# Mutating a minibinder against ZapC

ZapC is a bacterial cell division protein. The target here was the version from Celerinatantimonas, possibly just one domain of it.

Target sequence: MLLHPNKNWHWLFDSKLQRMTLLLGEQMQFVSELEGRKMSSAASQAGEFTCEQTQDYLYLLEVLEGIDWPDPIKVQTALNALTMKYYHKPMMPQSWFFVQGSEMQPCQFGELIQLKTQKSLAWFMVVEAEPTSALCMYLDKELWLSDAKSMSQFDVIKVMRDRIIEPESVKQYARAV

Starting binder, 74 residues: DEILNKFIKEGGFSEELKSKIRRVINIMKDDWNLIRTSDEALKNAVDYIAYAYEEEGIETVDDLLDLAIEKFSQ

Co-folded model of the target and the binder:
């Protein structure tokens, strides 16, 4: 079962949880991974789930349709990607954690890509594409960028596009539940 | 959790129904990151799941879960 947007969907920052949330109605809410300290100023004024956001959400579900993931994971991935796209604070590139390729790669919103650290090849979703950089959301549980820094699931990092590795097949990528 | 237990106890439900109510609410929280907005909303969820089980004969956790998600996302 996938969640479908309706007129009751409404963004709200929950100050007790310190998380951006999405009210699905009066009695239930989705809790995103976006922490208060990482929100843009636009997040404090967030409200209606817009037509643009509906188009983005449905597109992300279409992208994820070809992957054999449980429905809860597909929904969490899509909703966190929207949350990061619209409400994460601006970031500077931190490309030095990842192996540099020879060319700037094309990318687009919702695309599944890989970035390579010195030790691992990791899966990300592009949540915002800029001319020379991309804001990328981590999809697995834990990625160590260095001895002292790691990423958790749905954390974002901005990198120059010459770090992007096009995967051989996104259909073979499966996430354990 | 203490509050969920209170609402389940107040309902006087069978042990089978109590177990299913707990599983539905916990799956929504743990697998979907869906939580109730208030204690009243939690009570409404408990009561609705019990109604679906007892009055409409919806017996499986999966079917009760789907109904609860649909009901409270409107």
């Amino acid at each position: 079962m996938l969640l479908h947007p309706n007129k009751n969907w409404h963004w709200l920052f929950d100050s007790k949880l310190q998380r951006m949330t999405l009210l699905l109605g009066e009695q239930m809410q989705f809790v995103s991974e976006l922490e208060g300290r990482k929100m843009s100023s636009a997040a404090s004024q967030a409200g209606e789930f817009t037509c643009e956001q509906t188009q983005d959400y449905l597109y992300l579900l279409e992208v994820l349709e070809g992957i054999d993931w449980p429905d809860p994971i597909k929904v969490q991935t899509a909703l966190n990607a929207l949350t990061m796209k619209y409400y994460h604070k601006p970031m500077m590139p931190q490309s030095w954690f990842f192996v540099q390729g020879s060319e700037m790669q094309p990318c687009q919103f919702g695309e599944l890509i890989q970035l390579k650290t010195q030790k691992s090849l990791a899966w990300f979703m592009v949540v915002e594409a800029e001319p020379t950089s991309a804001l990328c959301m981590y999809l697995d549980k834990e990625l160590w960028l260095s001895d002292a820094k790691s990423m958790s699931q749905f954390d974002v990092i901005k990198v120059m596009r010459d770090r992007i590795i096009e995967p051989e097949s996104v259909k073979q990528y499966a996430r354990a539940v | 959790d203490e509050i969920l237990n209170k609402f389940i106890k107040e309902g006087g439900f069978s042990e089978e129904l109590k177990s299913k109510i707990r599983r539905v609410i916990n799956i929504m929280k743990d697998d979907w990151n869906l939580i109730r907005t208030s204690d009243e909303a939690l009570k409404n969820a408990v009561d609705y799941i019990a109604y679906a089980y007892e009055e409409e004969g919806i017996e499986t956790v999966d079917d009760l879960l789907d109904l609860a998600i649909e009901k409270f996302s409107q």

The site centered on a target strand running through Met28, Gln29, Phe30 and Val31, with the preceding loop at Glu26 and Gln27. Nearby lay the target's N-terminus and a helix bearing Asp71, Pro72, Val75 and Gln76. All structures and binding effects below are model predictions, and experiments might show otherwise.

Design 1. Thr37Val changed a binder loop residue that hydrogen-bonded to the target backbone at Glu26 and Gln27 and lay against Gln27, Met28 and Gln29. The predicted effect was weaker binding than the starting design. Valine only grazed Gln27 and Met28, both hydrogen bonds disappeared, and the binder shifted. Valine has threonine's shape without its hydroxyl, so that polar group probably helped anchor the loop.

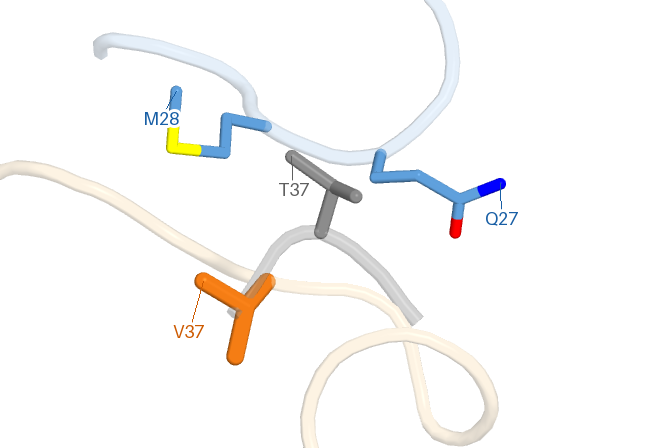
Thr37Val near target Gln27 and Met28, with the old binder laid onto the new pose, the old side chain gray, the new one orange and target residues blue. In every panel, a dashed line is a polar contact in that particular model; the text goes by what most predictions agree on, which may be fewer bonds.

Design 2. Ile35Phe altered a binder strand residue that paired backbones with target Gln29 and rested on Gln29 and Val31. My read of the prediction was no real difference in affinity. Phenylalanine kept the pairing and the Val31 contact, suggesting that another large hydrophobic group could do the job.

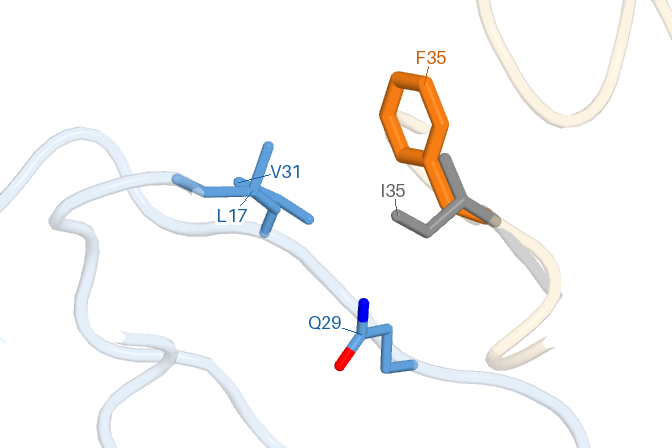
Ile35Phe with target Leu17, Gln29 and Val31.

Design 3. Asp66Ile was examined next, where the binder's fourth helix touched target Met1. Modelled binding was essentially unaffected. Isoleucine also touched Met1, so the negative charge seemed dispensable.

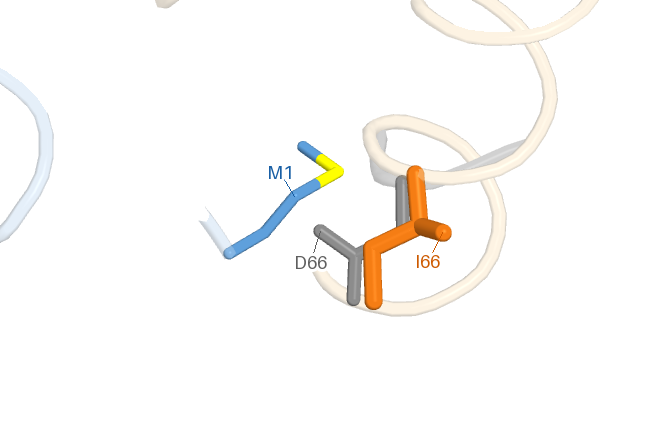
Asp66Ile beside target Met1.

Design 4. Ile35Ser returned to the isoleucine covering target Gln29 and Val31. It made the binder a far worse partner in the prediction. Serine preserved the backbone pairing and added a hydrogen bond to Gln29, but no longer packed against either residue. The new bond apparently could not pay for the lost hydrophobic contact.

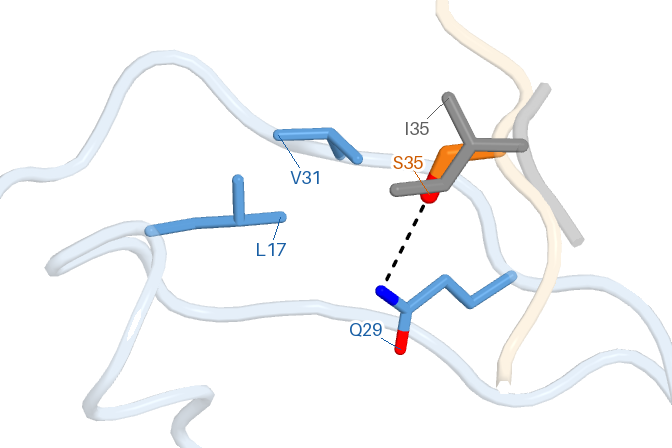
Ile35Ser with target Leu17, Gln29 and Val31.

Design 5. Asn33Ile replaced a binder loop residue that leaned on target Phe30, paired backbones with Val31 and hydrogen-bonded to Gln76. The calculations indicated that it strongly disfavored the complex. No reliable binding arrangement emerged, leaving no new contacts to inspect. Possibly the loop needed asparagine's polar amide, or could not accommodate a side chain that branches so close to the backbone.

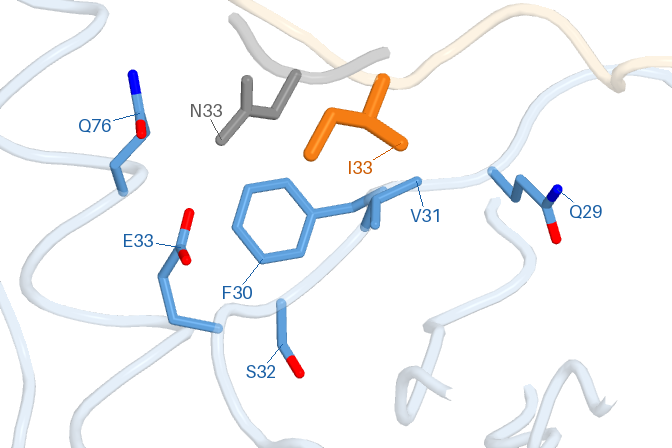
Asn33Ile laid onto the earlier pose, near target Phe30, Val31, Glu33 and Gln76.

Design 6. Ile35Asn put an amide in place of the isoleucine resting on target Gln29 and Val31. What this did to predicted binding was reduce it sharply. The binder could not be placed with any certainty. Together with serine and phenylalanine, the result suggested that this position needed hydrophobic bulk.

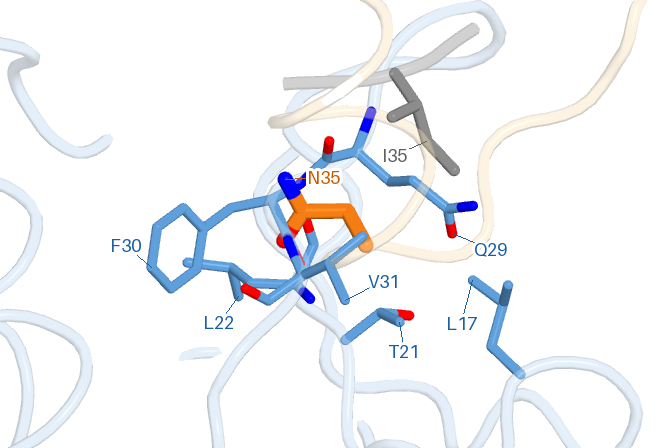
Ile35Asn laid onto the earlier pose, near target Leu17, Gln29, Phe30 and Val31.

Design 7. Asp66Glu lengthened the acidic binder side chain next to target Met1. Computed target engagement was comparable to the best design so far. Glutamate kept the Met1 contact, as isoleucine had, pointing to a tolerant spot at the rim of the interface.

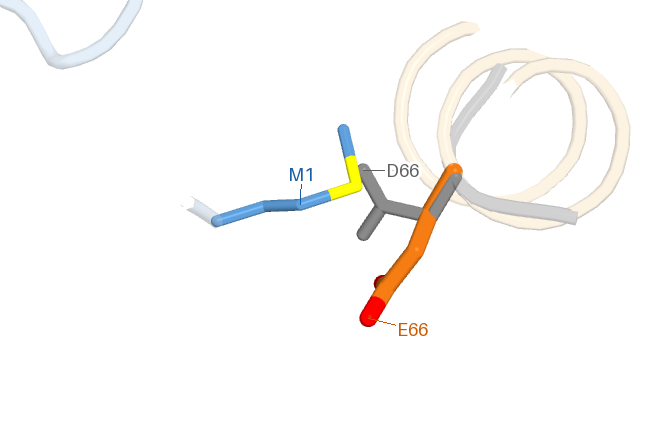
Asp66Glu beside target Met1.

Design 8. Ala41Leu enlarged a residue in the binder's third helix that sat against target Gln27. I read the prediction as a large loss in affinity. Leucine reached both Gln27 and Met28, but the binder shifted, and the backbone bond to target Val31 passed from binder Asn33 to Leu34. There was probably too little room for leucine in the original arrangement.

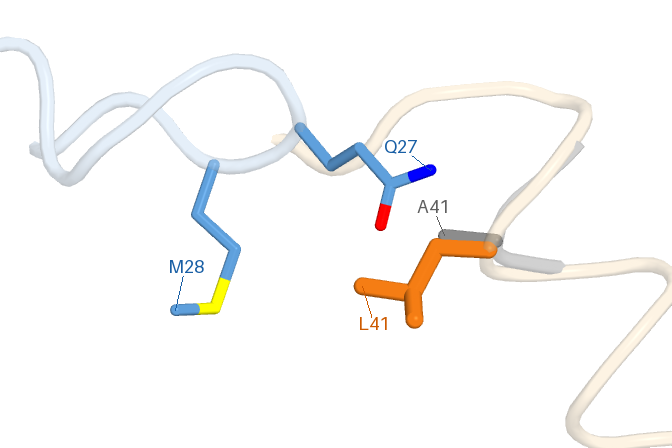
Ala41Leu near target Gln27 and Met28, with the old binder laid onto the new pose.

Design 9. Trp32Phe tested the ring in the binder's second helix that lay on target Asp71, Pro72 and Val75. Predicted binding was diminished. Phenylalanine held on to Pro72 and Val75 but lost Asp71. The smaller ring covered less surface and had no polar group to offer in return, which may explain the drop.

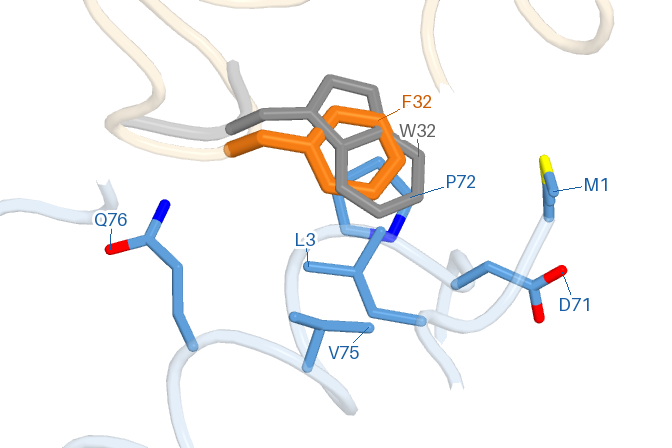
Trp32Phe with target Met1, Leu3, Asp71, Pro72, Val75 and Gln76.

Design 10. Leu34Asp changed the binder strand residue nestled against target Met28 and Phe30. It made the binder engage far more poorly in the model. No dependable complex was found, plausibly because burying a charge against two greasy side chains means stripping away its water with nothing in return.

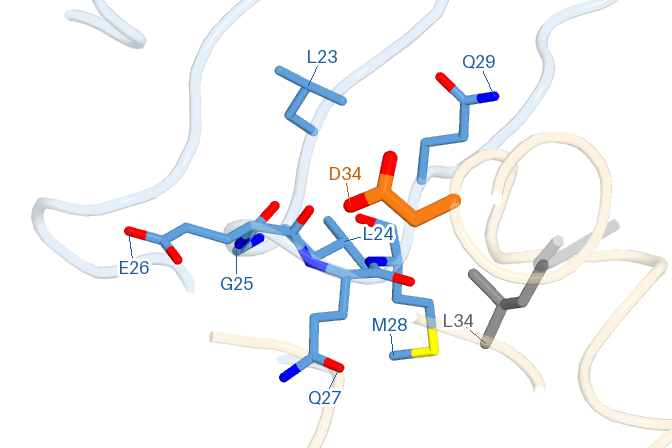
Leu34Asp laid onto the earlier pose, near target Leu24, Gln27, Met28 and Gln29.

Design 11. Trp32Tyr revisited the tryptophan on target Asp71, Pro72 and Val75. The calculations indicated that it favored complex formation, and it became the best design so far. Tyrosine retained Pro72 and Val75, touched target Met1 and hydrogen-bonded to its backbone, while binder Leu34 picked up target Leu3. Like phenylalanine it lost Asp71, so the hydroxyl that distinguishes the two was the likely source of the gain.

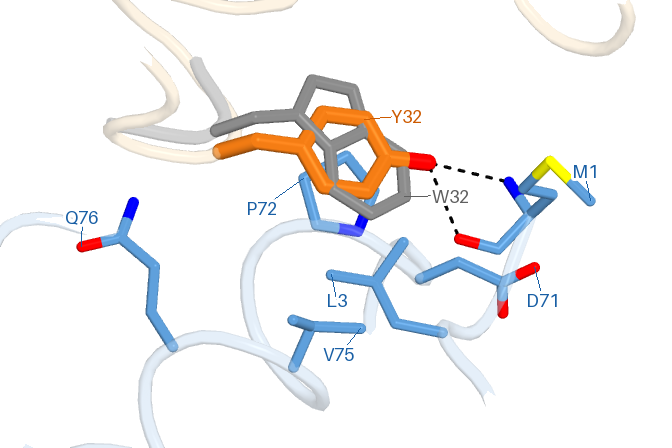
Trp32Tyr with target Met1, Leu3, Asp71, Pro72, Val75 and Gln76.

Design 12. Ile69Asp, made with Tyr32 carried forward, altered a residue in the binder's fourth helix that touched target Met1. Relative to the best design so far, it cut predicted binding severely. Aspartate still reached Met1, but binder Asp66 no longer did, and target Met28 traded its contact with binder Arg36 for one with binder Met28. These small rearrangements hardly explain so large a loss, though a charge may have sat badly in nonpolar surroundings.

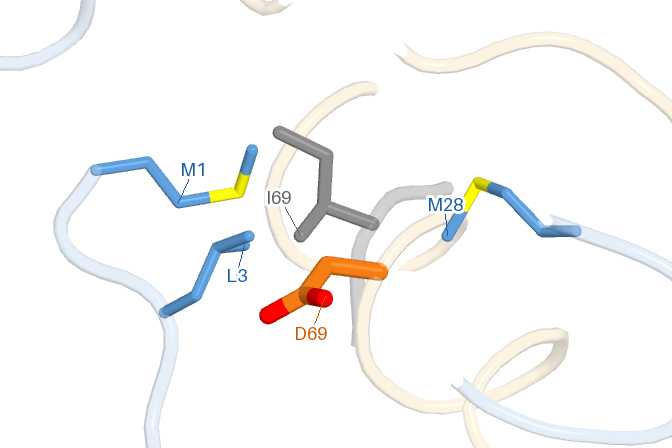
Ile69Asp with target Met1, Leu3 and Met28.

Design 13. Ser73Phe changed the binder's penultimate residue, which made a backbone hydrogen bond to target Asn6. Computed engagement fell far below the best design so far. The ring settled against target Leu3, Leu24 and Met28, and binder Thr37 gained a hydrogen bond to the Gln27 backbone, but the Asn6 bond vanished. That loss, or crowding by the ring, may have outweighed the extra packing.

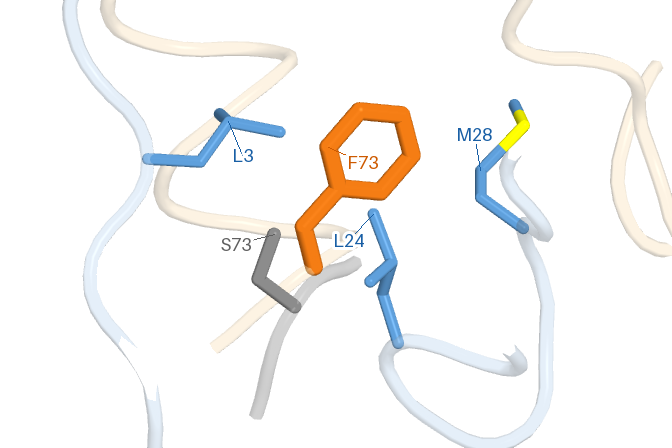
Ser73Phe with target Leu3, Leu24 and Met28.

Design 14. Arg36Met swapped a binder strand residue that lay against target Met28. My read of the prediction was a gain in affinity, and the mutation joined Tyr32 in the best design so far. Methionine contacted both Gln27 and Met28. Elsewhere, binder Met28 met target Met28 and binder Asn33 hydrogen-bonded to Gln76, although Tyr32 stopped packing against Met1. A flexible, uncharged chain probably suited the target's methionine better than arginine had.

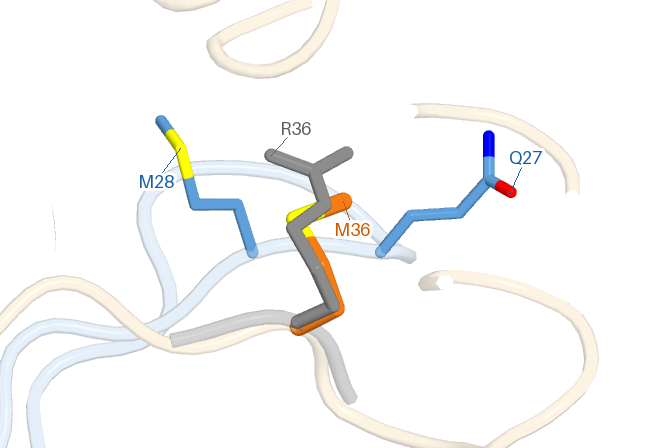
Arg36Met with target Gln27 and Met28.

Design 15. Thr37Arg was examined on the Tyr32 and Met36 background, where threonine hydrogen-bonded to the target backbone at Glu26 and Gln27 and touched Gln27, Met28 and Gln29. Modelled binding was about the same, and the mutation was not kept. Arginine preserved the Glu26 bond and the backbone pairing with Gln27, gave up a second Gln27 bond and reached target Leu23. Given the valine result, hydrogen bonding seemed to matter more here than size.

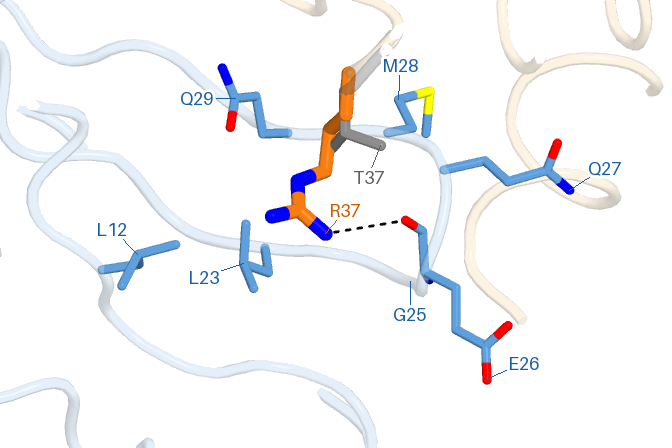
Thr37Arg with target Leu23, Glu26, Gln27, Met28 and Gln29.

The best design overall was design 14, carrying Trp32Tyr and Arg36Met. It had a confidently modelled interface and was predicted to bind better than the start.

Final binder: DEILNKFIKEGGFSEELKSKIRRVINIMKDDYNLIMTSDEALKNAVDYIAYAYEEEGIETVDDLLDLAIEKFSQ

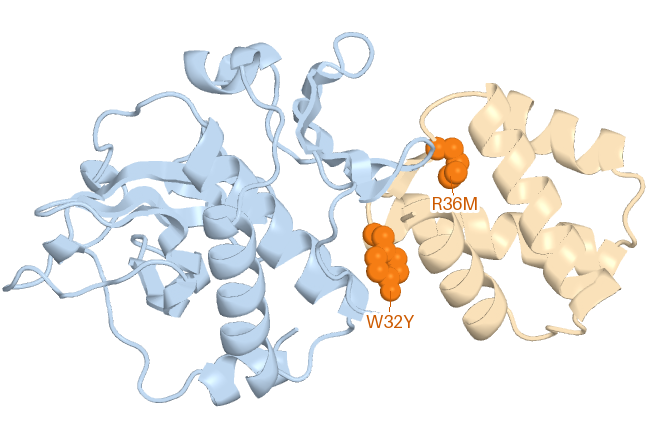
The final complex, with the target pale blue, the binder pale orange and the side chains that differ from the start as orange spheres.

The predictions favored a binder whose residues 33 to 37 ran along the target's strand, pairing backbones with Val31, Gln29 and Gln27. The middle of that stretch did best with hydrophobic side chains: leucine at 34 against target Met28 and Phe30, isoleucine or phenylalanine at 35 over Val31, and methionine at 36 beside Met28. Its ends favored hydrogen bonders, with asparagine at 33 and threonine or arginine at 37. At binder position 32, tyrosine was the best ring tried, covering target Pro72 and Val75 while bonding to the Met1 backbone.

Around this core, the predictions favored keeping binder Ala41 and Ser73 small and position 69 nonpolar, while 66 accepted either an acid or isoleucine. They argued against aspartate at 34 or 69, small polar residues at 35, branched hydrophobics at 33 or 37, phenylalanine at 32, and added bulk at 41 or 73, even when it made new contacts.